Mutating a Minibinder Against a Microbacterium Aspartyl Protease

A proline heads the strand along which this target, an aspartyl protease family protein from Microbacterium, meets an 83-residue minibinder. The target sequence may represent just one domain of the protein. All structures and outcomes described here came from computation rather than experiment.

Target sequence: MLLGLDVLRRHRLDFRFSVPQLVLDADSPVDERRALVQSSRGHPYVEVARADGAWPAIWDSGASVSVIDRGVVARHPELFHPAGEAEGTDASGAANELPLVLLPEVSIGGRRFPPSIAAVADIAALARPDDPGFELILGMPMLRHADWALDLREGWWGYLA

Starting binder sequence: MKYLVLLSKSEFESSSSDAGIHVRADDKSLIIEFGADGDLPDKDAPIRPDEDFEKEVEVDDDTRYRVRIRPEGDFLPIEITRL

Structure prediction before any mutation:
Amino acid sequence: MLLGLDVLRRHRLDFRFSVPQLVLDADSPVDERRALVQSSRGHPYVEVARADGAWPAIWDSGASVSVIDRGVVARHPELFHPAGEAEGTDASGAANELPLVLLPEVSIGGRRFPPSIAAVADIAALARPDDPGFELILGMPMLRHADWALDLREGWWGYLA
Amino acid sequence: MKYLVLLSKSEFESSSSDAGIHVRADDKSLIIEFGADGDLPDKDAPIRPDEDFEKEVEVDDDTRYRVRIRPEGDFLPIEITRL
Repeated sequence: MLLGLDVLRRHRLDFRFSVPQLVLDADSPVDERRALVQSSRGHPYVEVARADGAWPAIWDSGASVSVIDRGVVARHPELFHPAGEAEGTDASGAANELPLVLLPEVSIGGRRFPPSIAAVADIAALARPDDPGFELILGMPMLRHADWALDLREGWWGYLA
Repeated sequence: MKYLVLLSKSEFESSSSDAGIHVRADDKSLIIEFGADGDLPDKDAPIRPDEDFEKEVEVDDDTRYRVRIRPEGDFLPIEITRL
């Protein structure tokens, strides 16, 4: 399983990747409490913004690489640069040789994240019909640039100082 | 009750064989910290690919957790059980 959160609807989780540490039920302040969208199974979503659009993304600390939907790359080829290929496990758990692209700089909750390598795969079809759609799996290469609080019970997230 | 947090191991490994885990309470918070020996002077255990880490921690009078970590390939499954 590549998703990093499959539990904790009763708790706040602080992912301090800068230390690194995982903290359960801290009360440290966050910069801003932002609404957290969750799937029926509790997977947290964030919006990954660009100047002229946004990608709904699954926040996945268990993903060693981010994954962008093939359809997004096909519709917006000017946003991505080819970066080779890698064998890896996609969101479905299957081992594949996947194209790599360089994602552009993006903004998440008003914070800028640098360009990052992502694998290209058919991930948009994996959403359950009654769950929110997603076009990106936001993996550790991107997540490690910030410290995050996710409160799955209260339904908010924010950046830790 | 049992919780599972799955992390990518590659972001937490030191290049040193001395990488370790420290599990503690701080007020009502459960803290699981990773790092090299110099960064973790109170390390409970080194990270081993074929060895379970397990520790019980009391965070207040009525709340105890068992933390179990068994690294698997590129993953660091962190099992947290409220006892």

In the starting model, the binder's third strand ran beside the target strand from P20 to L24, joined to it by backbone hydrogen bonds. The binder's first strand lay against target residues including L8, F15 and the S61 loop. Each design was made from the best design so far and compared with it.

1. E11→F changed a binder loop glutamate that rested against target M140 and R144. Computed binding went up, and this became the best design so far. The phenylalanine left R144, stayed with M140 and reached target F17 and P20. Those three side chains are nonpolar, so an aromatic ring probably suited them better than a charged carboxylate did.

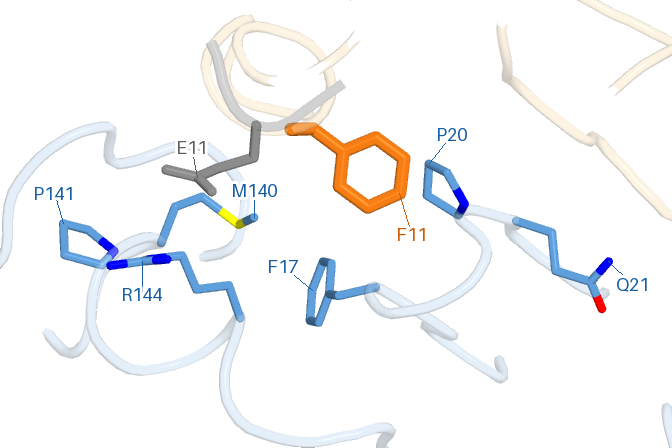
E11→F is shown near target F17, P20, M140 and R144, with the old side chain gray, the new one orange and target residues blue. Throughout, dashed lines are the polar contacts of just the one model drawn; the text goes by what most predictions agree on, which may be fewer bonds.

2. Y3→F removed the hydroxyl from a first-strand tyrosine lying against the target's helical V7 and L8. Predicted binding held level, and tyrosine stayed. The new ring kept these neighbors and added target H11 and L24, suggesting that the hydroxyl was dispensable and the extra contacts worth little.

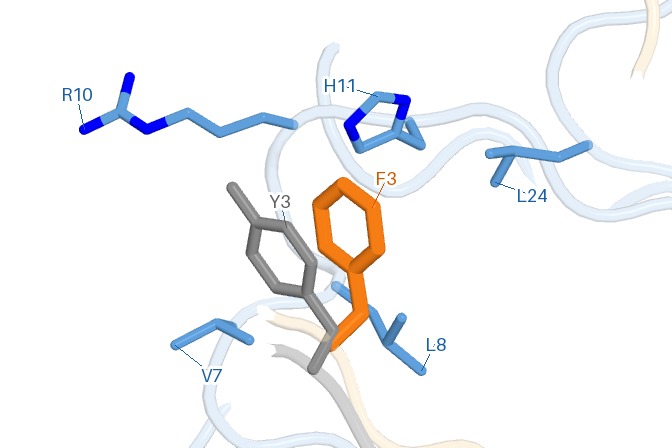
Y3→F is shown with target V7, L8, H11 and L24.

3. L6→T altered a first-strand leucine that touched target L2 and made backbone hydrogen bonds to target S61 and G62. There was no clear predicted gain or loss, so leucine remained. Threonine gave up the L2 contact, kept the S61 bond and bonded to the backbone of target G4 instead of G62. Main-chain bonding may have mattered more here than the side chain.

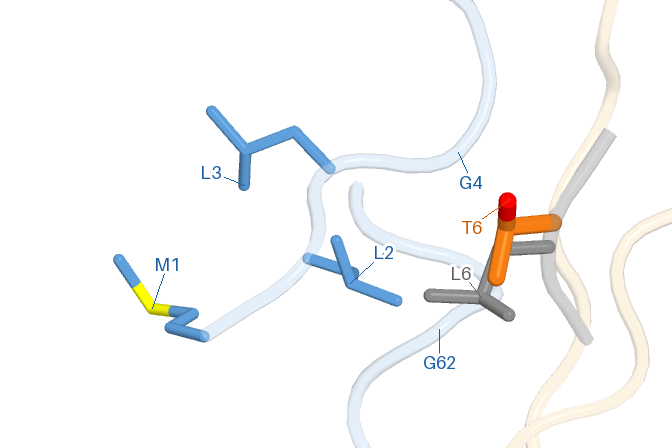
L6→T is shown beside target M1, L2, G4 and G62.

4. K2→T/F34→L combined mutations in the first and third strands. Binder K2 only grazed target V7, while F34 leaned on target P20 and shared a backbone hydrogen bond with it. The result was a predicted loss, and both were discarded. T2 remained peripheral, and L34 kept the bond but no longer rested on the proline. Binder S8 also lost contact with target G62. The lost proline packing was a plausible cause, although this pair could not establish it.

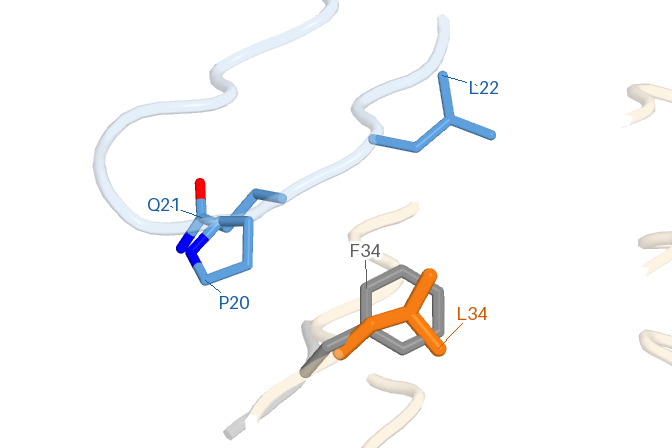
F34→L is shown with target P20, Q21 and L22.

5. F75→I replaced a ring in the binder's seventh strand that lay over target G62. Computed binding scarcely moved, and the mutation was not kept. Isoleucine covered the same glycine, so this contact apparently did not require an aromatic group.

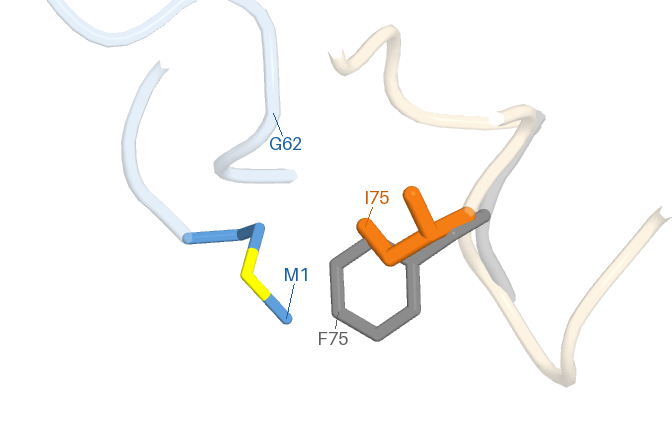
F75→I is shown near target M1 and G62.

6. L30→G/I32→V shortened two third-strand side chains. Binder L30 packed against target L24 and binder I32 against target L22, each also pairing with its partner's backbone. Predicted binding fell sharply, and the design was dropped. The binder could no longer be placed reliably on the target. Both mutations removed nonpolar surface, and glycine tends to destabilize strands, but their effects could not be separated.

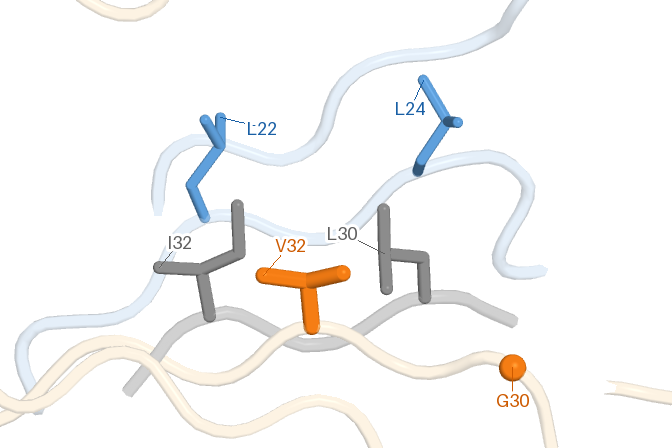
L30→G/I32→V is overlaid on the earlier design's pose, beside target L22 and L24.

7. S29→W/E33→Y put aromatic rings on the third strand, where S29 hydrogen-bonded to the backbone of target D25 and E33 touched target Q21. A large predicted loss followed, so neither was retained. With no trustworthy model of the complex, the cause was uncertain. Losing the serine's bond or crowding the paired strands could each have contributed.

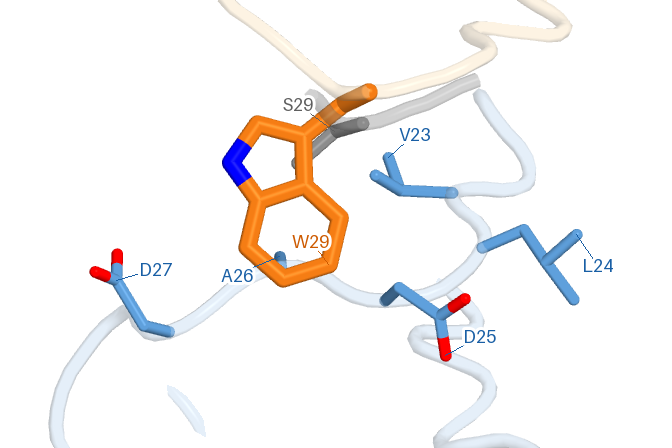
S29→W is superimposed on the earlier design's pose, near target V23, L24, D25 and A26.

8. I31→V/I32→R changed adjacent third-strand isoleucines. The first contacted target Q21 and V23, and the second packed and backbone-paired with target L22. Computed binding went down steeply, and the pair was rejected. The prediction settled on no dependable arrangement of the two proteins. A charged arginine facing L22 was a likely liability, though the smaller valine may have shared the blame.

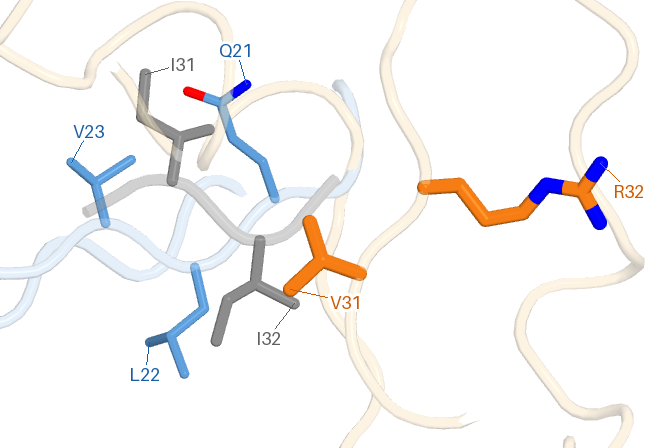
I31→V/I32→R is laid onto the earlier design's pose, with target Q21, L22 and V23.

9. L30→W enlarged the binder side chain resting on target L24, at a position also paired with that residue's backbone. This produced a large predicted loss, and leucine stayed. Tryptophan preserved both interactions, so the contacts did not explain the result. Its bulk may simply have fitted poorly.

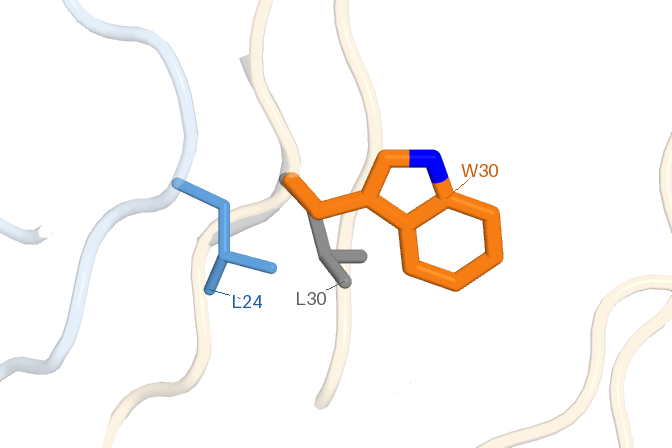
L30→W is shown against target L24.

10. L7→H/F11→Y added polarity to first-strand L7, which touched target F15, and to loop residue F11, which met target F17, P20 and M140. Computed binding went down, and neither mutation was adopted. The binder shifted: H7 bonded to the backbone of target S61 and touched S64, while Y11 lost M140. Binder K2 gained a salt bridge to target D6, but binder V5 left target F15 and L22. The new polar contacts apparently failed to repay the lost nonpolar packing.

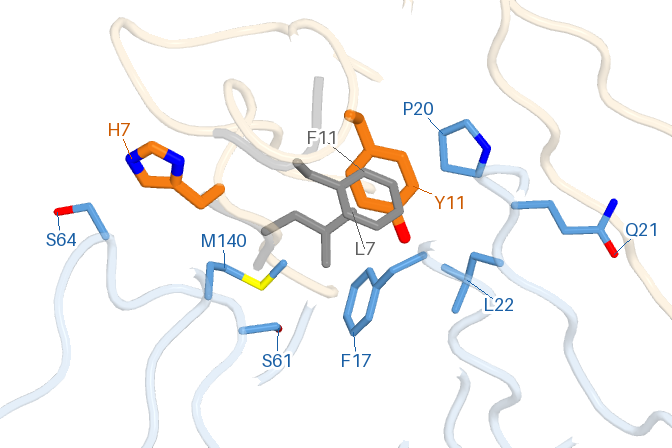
L7→H/F11→Y is shown among target F17, P20, S61, S64 and M140.

11. L30→I/E33→D made conservative changes to the third-strand residues touching target L24 and Q21, respectively. Predicted binding was essentially unchanged, and the best design so far stood. Both contacts survived, as did the backbone bond to L24. Binder S14 gained a hydrogen bond to the backbone of target F17, while binder Y65 lost target L24. Unlike tryptophan, isoleucine matches leucine in size, which may explain why it was tolerated.

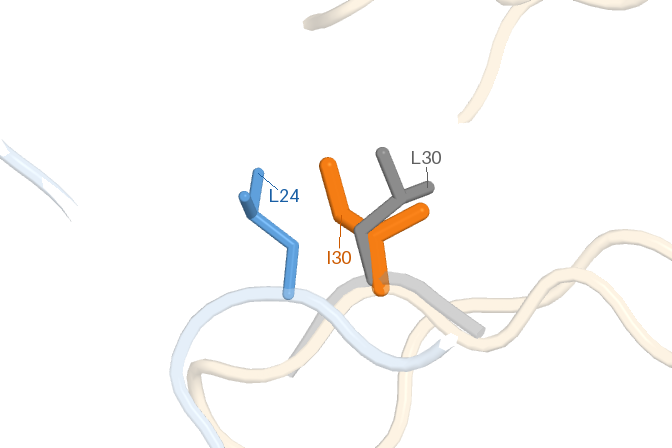
L30→I is shown next to target L24.

12. F75→Y added a hydroxyl to the seventh-strand ring covering target G62. Computed binding stayed about level, so phenylalanine was retained. Tyrosine only brushed the glycine. Together with the isoleucine result, this suggested that the position contributed little.

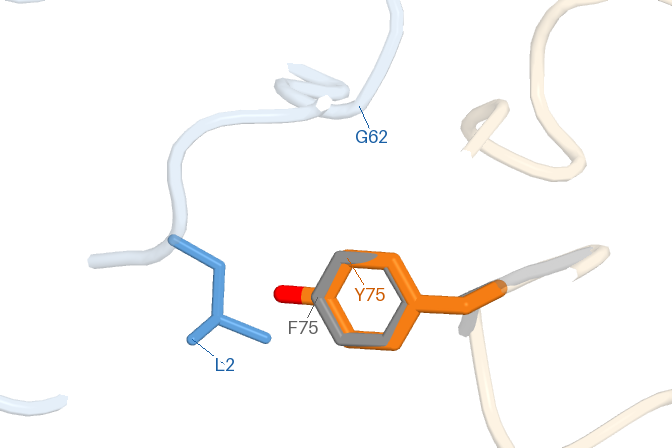
F75→Y is shown with target L2 and G62.

13. F34→L, now alone, replaced the third-strand ring that packed and backbone-paired with target P20. The predicted loss was large, and the mutation was set aside. Leucine again kept the hydrogen bond but lost the packing. It was therefore unfavorable without K2→T, although the contacts did not reveal why the single mutation fared worse than the pair.

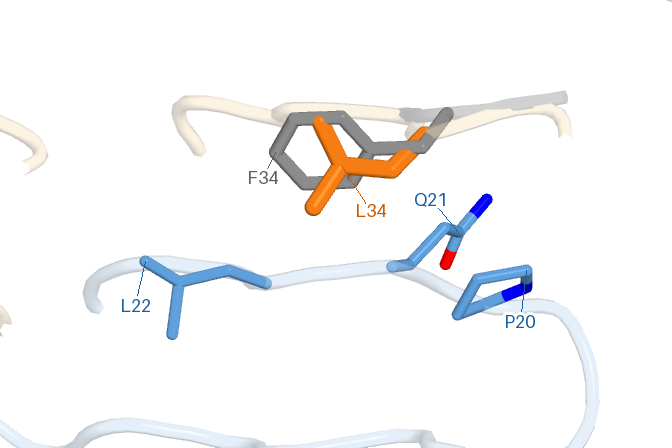
F34→L is shown beside target P20, Q21 and L22.

14. F34→A cut the same side chain on target P20 back to a methyl group. Computed binding showed no real change, and phenylalanine remained. Alanine kept both the backbone bond and contact with the proline. Binder F11 traded target P20 for F15 and Q21, and binder S8 reached target M140. A ring was thus unnecessary at position 34. Leucine's branched shape may have fitted badly, whereas alanine perhaps let its neighbors adjust.

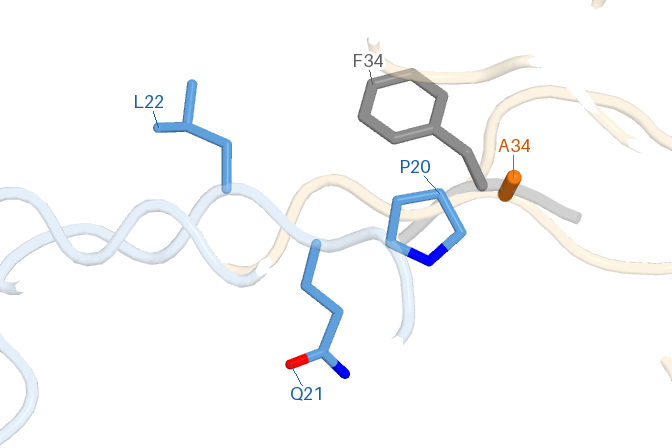
F34→A is shown with target P20, Q21 and L22.

15. L4→T changed a first-strand leucine that made only glancing contact with target L3, G4, L5, V7 and L8. The predicted effect was neutral, and it was not carried forward. Threonine still skimmed G4, V7 and L8, consistent with a position at the margin of the interface.

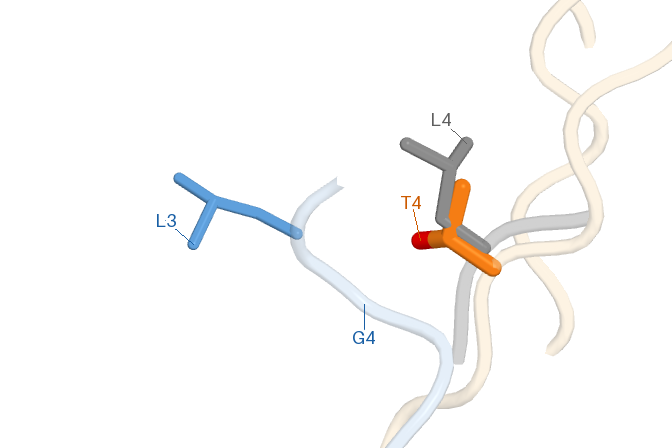
L4→T is shown near target L3 and G4.

16. L4→T/F12→Y joined that mutation to one in the binder loop, where F12 lightly touched target P20. The pair gave a predicted gain and became the best design so far. Both new side chains remained marginal, but binder F11 now reached target Q21 and binder E33 reached target V19, hinting at a subtle resettling. Because L4→T alone was neutral, the gain probably needed Y12, though whether tyrosine would have sufficed alone was untested.

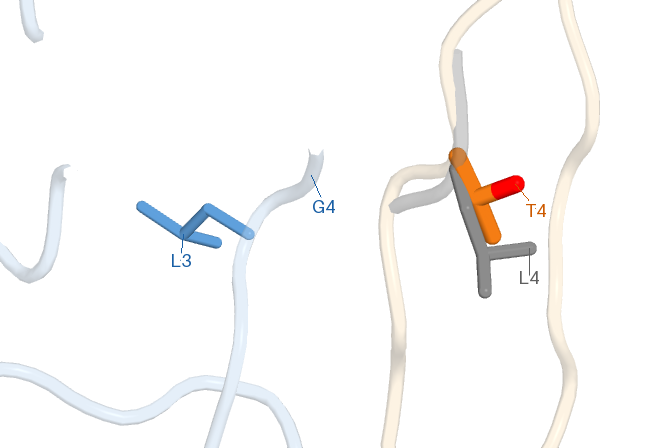
L4→T is shown beside target L3 and G4.

The best design overall carried L4→T/E11→F/F12→Y. It showed a large predicted gain over the start and had a confidently modelled interface.

Final binder sequence: MKYTVLLSKSFYESSSSDAGIHVRADDKSLIIEFGADGDLPDKDAPIRPDEDFEKEVEVDDDTRYRVRIRPEGDFLPIEITRL

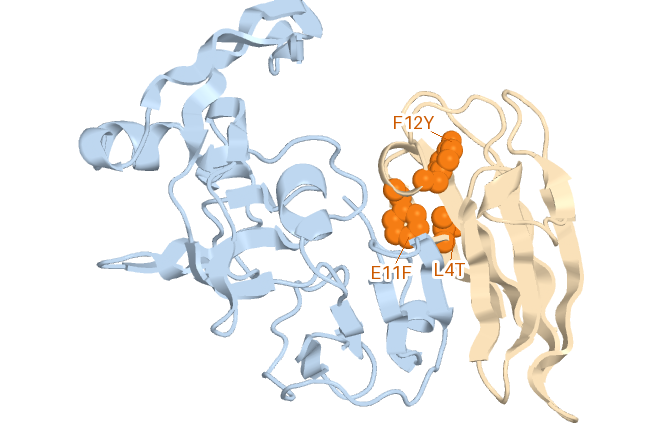
The final complex is shown with the target pale blue, the binder pale orange and the side chains that differ from the start as orange spheres.

For this target, the predictions favored a binder strand paired through positions 30, 32 and 34 with target L24, L22 and P20. They favored medium-sized aliphatic side chains at binder positions 30 to 32, phenylalanine or alanine at 34, and phenylalanine at 11 against target F17, P20 and M140. The best model also kept binder V5 and L7 on target F15, S29 bonded to target D25, and T4 and Y12 together at the margins. Binder positions 3, 6 and 75 tolerated the mutations tried.

The clearest choices to avoid were tryptophan at 30 and leucine at 34, and glutamate was less favorable than phenylalanine at 11. On evidence from paired mutations only, the predictions also discouraged shrinking 30 and 32 together, charge at 32, bulky rings at 29 and 33, and added polarity at 7 and 11.